# A three-helix minibinder against an ECF sigma factor

An arginine near the C-terminus of the target stood out at this site, its long stem lying against aromatic side chains of the binder while its polar tip met glutamines. The target was an RNA polymerase sigma-70 factor of the ECF subfamily, possibly a single domain of it, and the binder was a 64-residue miniprotein. Every structure and every change in binding described here was computed, and none was measured.

Target sequence: MDYGIADLNDESLLLMLKSGDQLAFSEIYQRYWPILYRHAFRMLKSDAESEDVVQDIFIKFWKTAPNLPDHTTLGAYLYTMVRNTVLNIIAKSSVHASYRSDLERFMVDGYELSDHLVREKILAKLIEQEIQQLPSRMREVFERKRIDHLSYKEIAEAMNISELTVKTQMNKAITILRRKLGNHIALFFTLL

Starting binder: MDDDELAEQMAFFRWLYRQFGLDGLELFMEIVREQSSPGSDELLRELERMYRAFKRLDDRFRRR

That arginine was the target's Arg178. In the starting model, binder helices 1 and 2 covered the largely hydrophobic surface beside it, which included Ile127, Phe142, Met170 and Ile174. Binder helix 3 lay across the target's N-terminal helices, near Tyr29, Trp33 and the acidic Asp47 and Glu51. Each candidate was made from the best design so far, called the reference, and compared with it.

## 1. E46H

Benchmarked against the reference, the E46H candidate ranked about equally for predicted binding. Neither glutamate nor histidine at this helix 3 position held a consistent contact with the target, which probably explains why removing the charge mattered so little. Nearby, binder Arg49 gained contact with target Trp33, and binder Ala53 and Phe54 with target Tyr29, to no evident benefit. The starting design remained the reference.

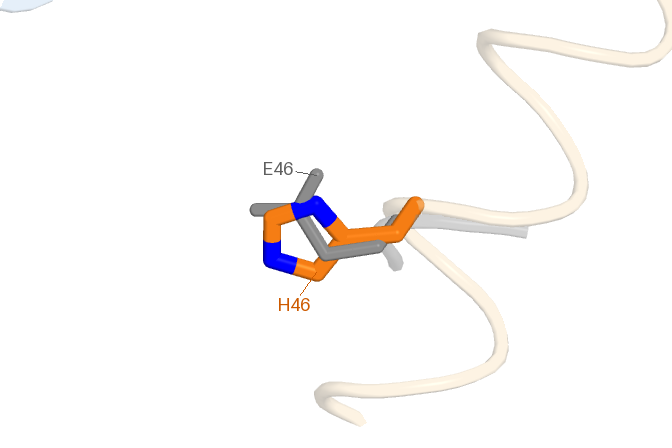
E46H, with no target residue near enough to draw; in the close-ups the old side chain is gray, the new one orange and target residues blue. Dashes in these pictures mark polar contacts in a single prediction; a bond that most other predictions lack is treated as absent in the text.

## 2. R49V

Our model estimated that R49V left binding essentially unchanged. Arg49, on binder helix 3, had rested against target Tyr37, hydrogen-bonded to it and formed a salt bridge with target Asp47. Valine gave up the polar interactions but lay against the target's Trp33, Tyr37 and Glu51, while binder Arg45 took over the bridge to Asp47. Nonpolar contact and a substitute charge partner may together have covered the loss. The replacement was not kept.

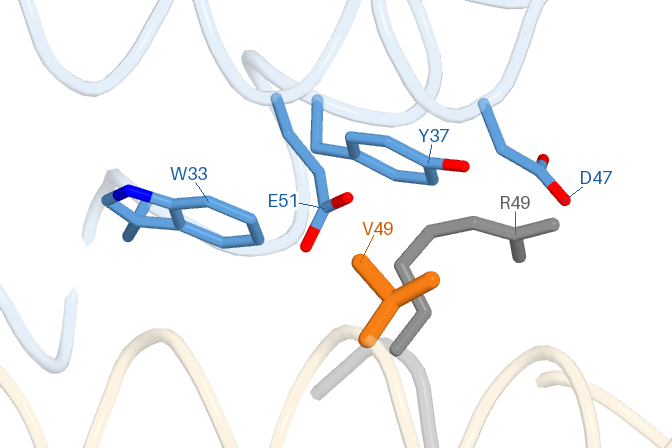
R49V with target Trp33, Tyr37, Asp47 and Glu51.

## 3. W15H

The binder carrying W15H was predicted to underperform the reference by a wide margin. From helix 1, Trp15 had spread its indole across the target's Ala124, Ile127, Ile131, Phe142 and Arg146. With histidine, the complex could not be placed reliably, so there were no new contacts to interpret. A smaller, more polar ring presumably could not fill that hydrophobic hollow, and the tryptophan stayed.

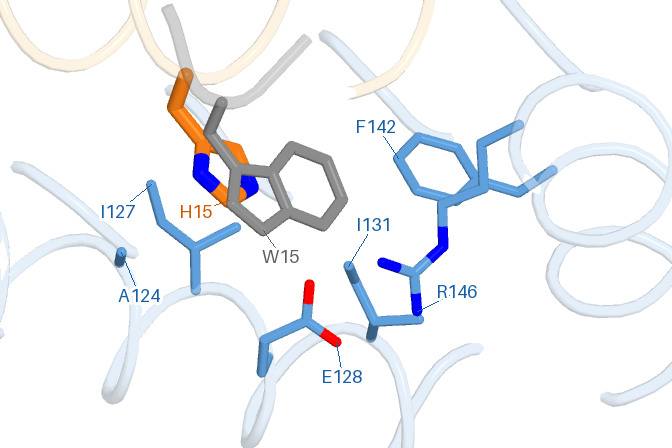
W15H with target Ala124, Ile127, Glu128, Ile131, Phe142 and Arg146.

## 4. R49F

Set against the reference, the R49F candidate ranked far lower for predicted binding. Phenylalanine lost the arginine's hydrogen bond and salt bridge and settled against the target's Tyr37, Arg38 and Phe41. The binder moved on the target, with its Glu46 now pairing with target Arg38 and its Trp15 losing touch with target Arg146. Since valine had been tolerated, losing the charge seemed an insufficient explanation. More likely, the bulky, rigid ring could be accommodated only by displacing the binder. The candidate was dropped.

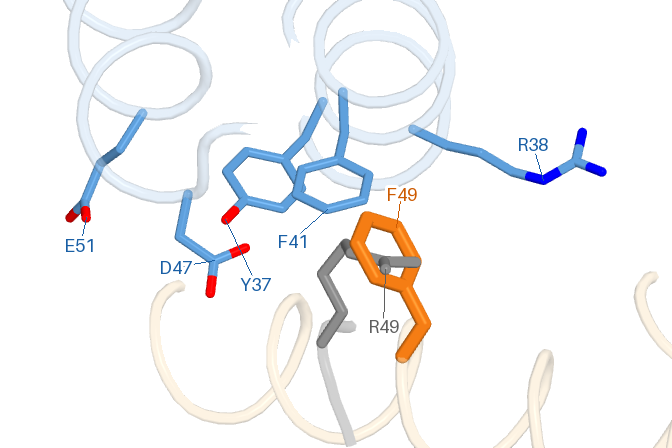
R49F with target Tyr37, Arg38, Phe41, Asp47 and Glu51.

## 5. A7D, R14H and R60M

Together, A7D, R14H and R60M were estimated to boost binding. On helix 1, Ala7 had made no lasting contact, whereas aspartate formed a salt bridge with target Arg119. Binder Arg14 had leaned on target Pro34 and paired with target Glu120; histidine hydrogen-bonded to both Glu120 and Gln30 of the target and rested against the latter. On helix 3, Arg60 had only grazed the target's Gln55 and Ile59, while methionine laid its flexible, nonpolar chain against Phe25 and Ile59.

Each change made chemical sense, but none was tested alone, so the credit could not be divided. All three were carried forward in the new reference.

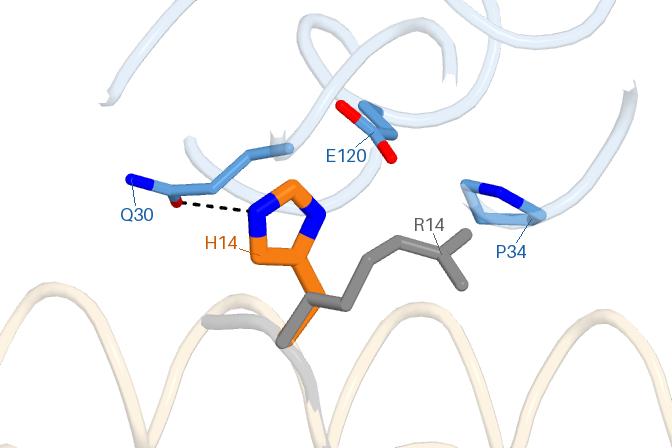
R14H with target Gln30, Pro34 and Glu120.

## 6. E8V

With E8V added, the binder outperformed the reference in predicted binding. Glu8, on helix 1, had lain against the target's Gly182 and Ile185 without a charged partner. Valine nestled among the target's Leu181, Ile185 and Phe189. The gain probably came from giving this greasy patch a compact hydrocarbon in place of a carboxylate, which is costly to shield from water. This candidate became the reference.

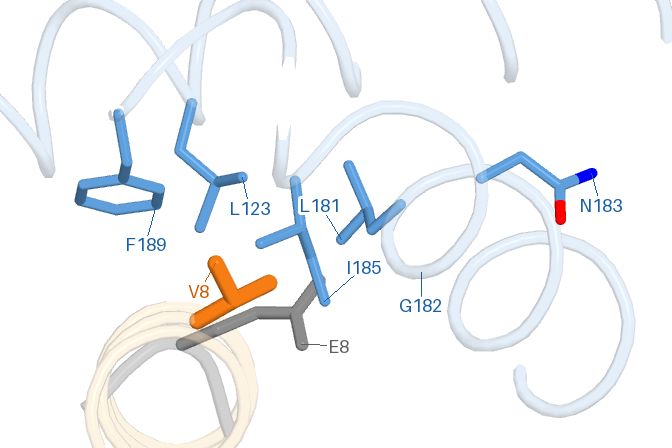
E8V with target Leu123, Leu181, Gly182, Asn183, Ile185 and Phe189.

## 7. Q9L, E46H and R49V

The candidate combining Q9L, E46H and R49V ranked about level with the reference for predicted binding. Binder Gln9 had hydrogen-bonded to target Arg178, which leucine merely brushed. This time binder His46 reached the target, hydrogen-bonding to Tyr37 and touching Phe41. Val49 kept the arginine's contacts with target Trp33, Tyr37 and Glu51, but not its polar bonds.

Elsewhere, binder Asp3 and Asp7 paired with target Arg38, while binder Val8 lost target Leu181 and binder Met60 lost target Ile59. Gains and losses may have cancelled, and none of the replacements was kept.

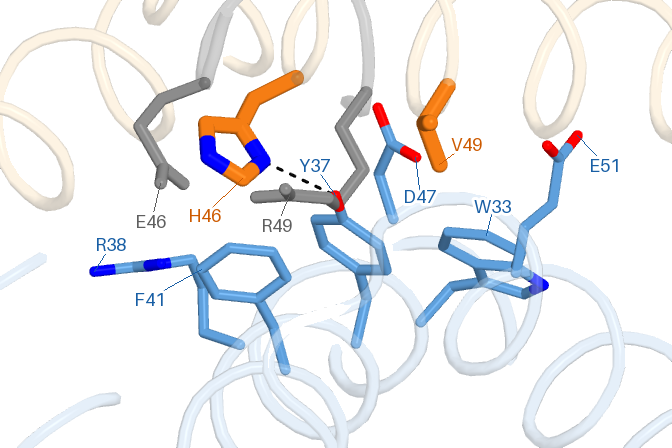
R49V and E46H with target Trp33, Tyr37, Arg38, Phe41, Asp47 and Glu51.

## 8. F20N, L27R and R56K

Our model estimated that F20N, L27R and R56K together sharply diminished binding. Binder Phe20 had sat among the target's Phe142, Lys145, Arg146 and Met170, and binder Leu27 against Met170 and Ile174. Asparagine made only glancing contacts, and arginine at 27 lay against target Phe188 instead. On helix 3, Arg56 had bonded to the backbone of target Glu51 and paired with Asp52; lysine retained only the contact with target Gln55.

The binder repositioned, and its Val8 left the hydrophobic patch. Putting polar groups into a nonpolar contact was a plausible cause, though no single replacement could be blamed. The reference stood.

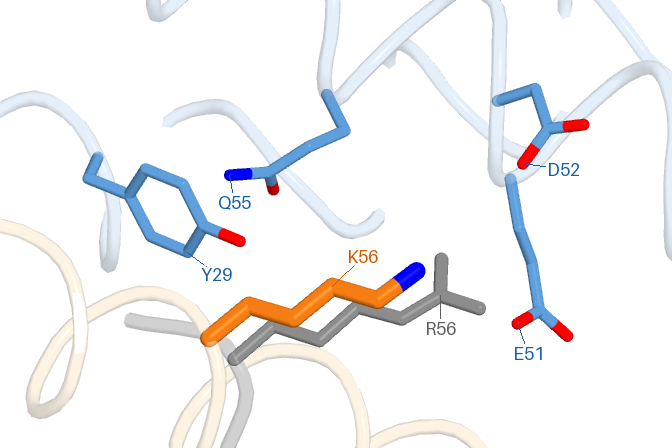
R56K with target Tyr29, Glu51, Asp52 and Gln55.

## 9. I31L, R56N and L57W

Carrying I31L, R56N and L57W, the binder fell far short of the reference in predicted binding. Leucine at 31, on helix 2, met the same target residues as isoleucine, Asn171 and Ile174. Asparagine at 56, short and neutral, kept none of the arginine's contacts. Binder Leu57 had fitted against the target's Phe25, Ser26 and Tyr29, but tryptophan touched only Tyr29, perhaps being too large to sit in the same place. The helix 3 changes looked the likelier culprits, although neither was isolated. All three were discarded.

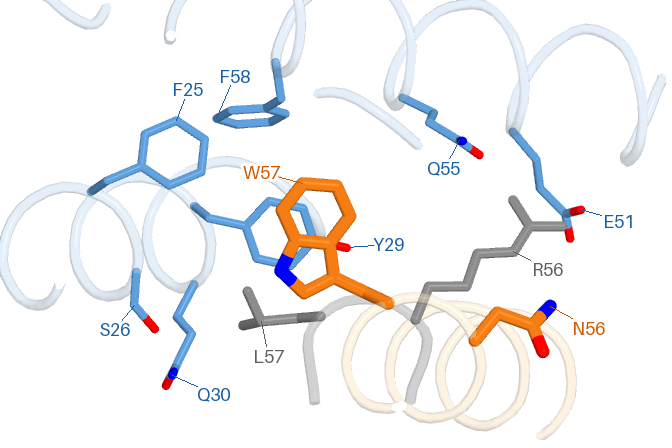
L57W and R56N with target Phe25, Ser26, Tyr29, Gln30, Glu51, Gln55 and Phe58.

## 10. S40D

Compared with the reference, the S40D candidate ranked about the same for predicted binding. Ser40, at the start of helix 3, had not engaged the target, whereas aspartate formed a salt bridge with target Arg178. An exposed ion pair often barely repays the water it displaces, and this arginine already had polar partners in binder Gln9 and Gln35. That may be why the new bridge added little. Serine was retained.

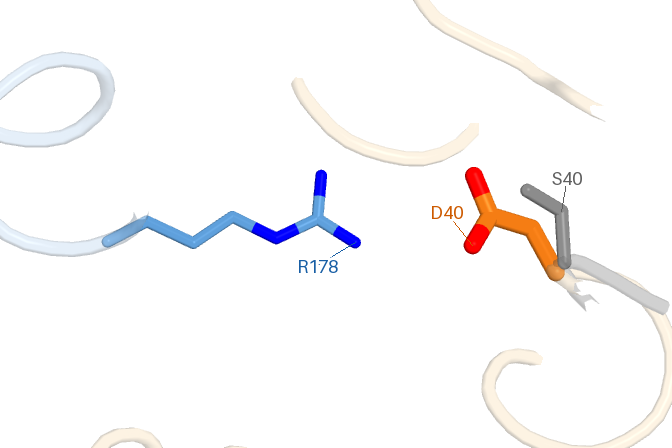
S40D with target Arg178.

## 11. R49V

Tried alone on the updated reference, R49V was estimated to make little difference to binding. Valine stayed against the target's Trp33 and Tyr37 but lost the hydrogen bond, the bridge to target Asp47 and the contact with Glu51. Binder Glu46 also came close to the like-charged Asp47, while binder Asp7 gained a bridge to target Arg38. No substitute bridge to Asp47 appeared this time, suggesting that this pairing was dispensable. Arg49 stayed, as valine offered no advantage.

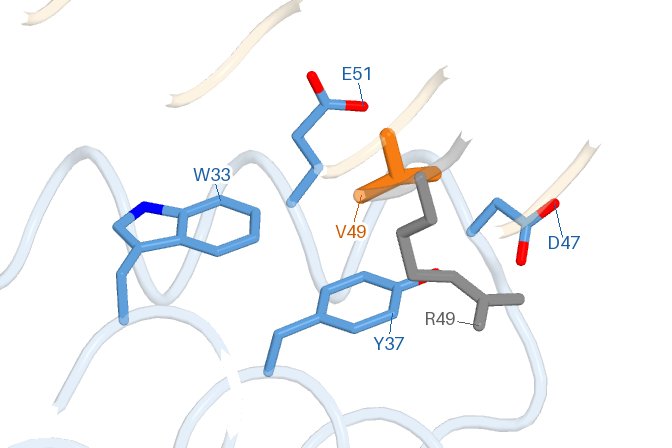
R49V with target Trp33, Tyr37, Asp47 and Glu51.

## 12. F20W

The binder bearing F20W was predicted to bind much less well than the reference. Tryptophan touched the same target residues as phenylalanine: Phe142, Lys145, Arg146 and Met170. Target Ile174 lost contact with binder Leu16 and gained it with binder Phe28. These small differences did not explain so large a drop. One possibility was that the pocket suited a phenyl ring closely, leaving indole too big, as asparagine may have been too small and polar. Phe20 was kept.

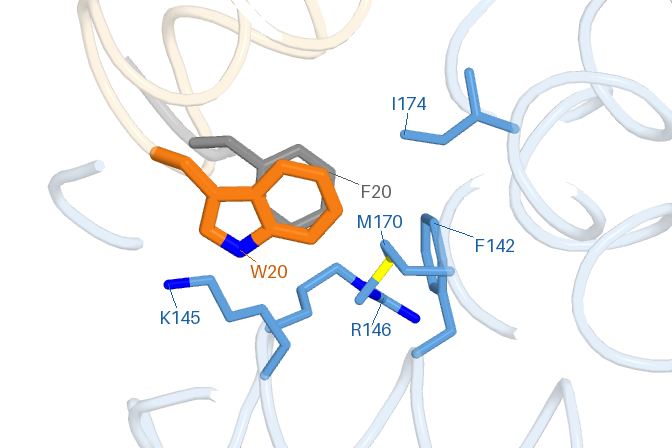
F20W with target Phe142, Lys145, Arg146, Met170 and Ile174.

## 13. R18W, Q19Y and A53I

Benchmarked against the reference, the candidate with R18W, Q19Y and A53I ranked far lower for predicted binding. On helix 1, tryptophan at 18 traded a salt bridge with target Glu27 for contact with the target's Ala6, Glu27 and Gln30. Tyrosine at 19 still touched target Arg146 but lacked the glutamine's hydrogen bond. On helix 3, Ala53 had sat against target Trp33 with a backbone hydrogen bond to Tyr29; isoleucine lost that bond and met Trp33 and Tyr37.

The binder slid, and its His14 lost both hydrogen bonds. The added bulk may have disrupted a close fit, but the individual contributions could not be separated. The reference was unchanged.

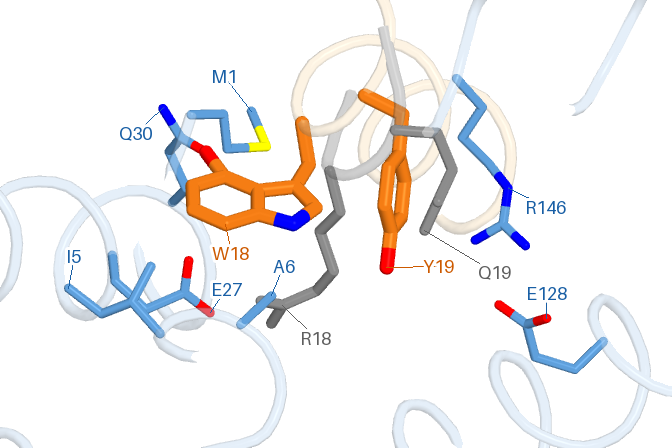
R18W and Q19Y with target Met1, Ile5, Ala6, Glu27, Gln30, Glu128 and Arg146.

## 14. F28M, E30Q and F61E

Our model estimated that F28M, E30Q and F61E jointly diminished binding. On helix 2, methionine at 28 preserved the contact with target Arg178, and glutamine at 30 gave up only a marginal approach to target Lys167. The clearest change was on helix 3, where Phe61 had lain against the target's Gln22, Phe25 and Trp62, and glutamate offered just a hydrogen bond to Ser26. Losing that aromatic contact was the most plausible cause, though it was not tested separately. The candidate was set aside.

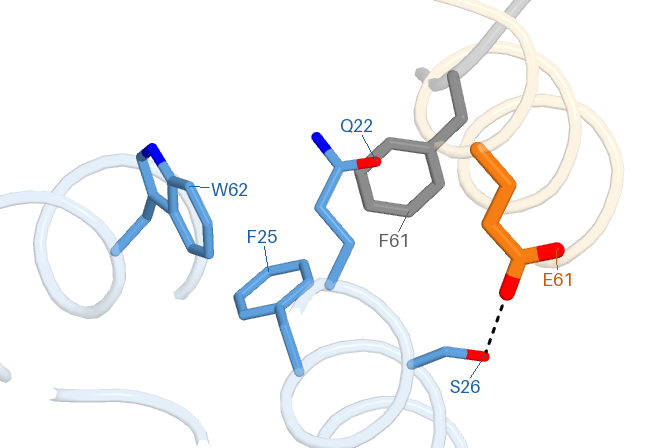
F61E with target Gln22, Phe25, Ser26 and Trp62.

## 15. R64Q

With R64Q, the binder roughly matched the reference in predicted binding. Arg64, the binder's last residue, had no persistent partner, and glutamine only skimmed target Gln22. A terminal side chain so loosely engaged would be expected to matter little. The replacement was not adopted.

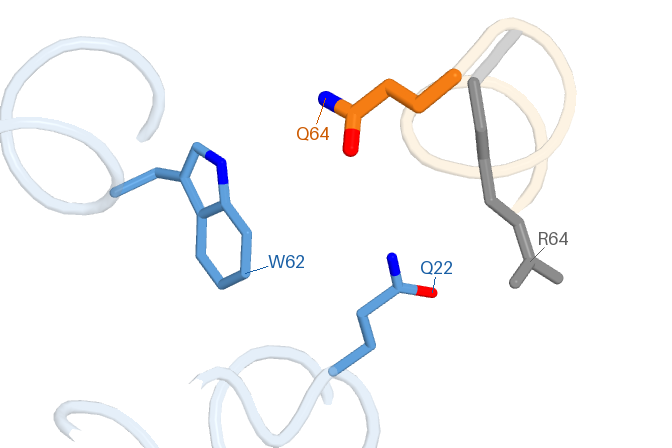
R64Q with target Gln22 and Trp62.

## The final design

The best design overall was candidate 6, carrying A7D, E8V, R14H and R60M. It ranked far above the starting binder for predicted binding, and its interface was modelled with confidence.

Final binder: MDDDELDVQMAFFHWLYRQFGLDGLELFMEIVREQSSPGSDELLRELERMYRAFKRLDDMFRRR

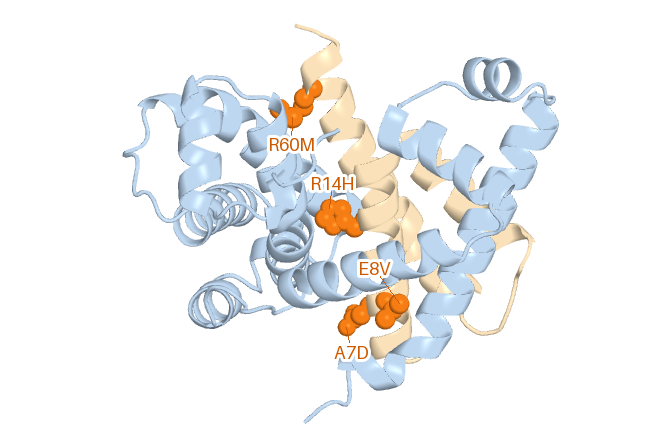
The final complex, with the target pale blue, the binder pale orange and the side chains that differ from the start as orange spheres.

## What this target wanted

The predictions favored a nonpolar face on binder helix 1, with tryptophan at 15, phenylalanine at 20 and a compact hydrophobe at 8 for the target's Leu181, Ile185 and Phe189. Single replacements supported each of these. Binder Phe12, Leu27 and Ile31 completed that surface around target Ile174, though none was tested alone.

The evidence for the rest came from grouped changes. On helix 3, it favored a small Ala53, the long, basic Arg56 beside target Glu51 and Asp52, and nonpolar Leu57, Met60 and Phe61 around target Phe25. On helix 1, it favored polar residues matched to the target: Asp7 to Arg119, His14 to Gln30 and Glu120, Arg18 to Glu27 and Gln19 to Arg146.

Binder position 49 accepted arginine or valine, and the replacements tried at 40, 46 and 64 made little predicted difference. What the predictions argued against was a smaller, polar ring at 15, extra ring bulk at 20, phenylalanine at 49 and, less directly, polar or charged groups at 20, 27 and 61.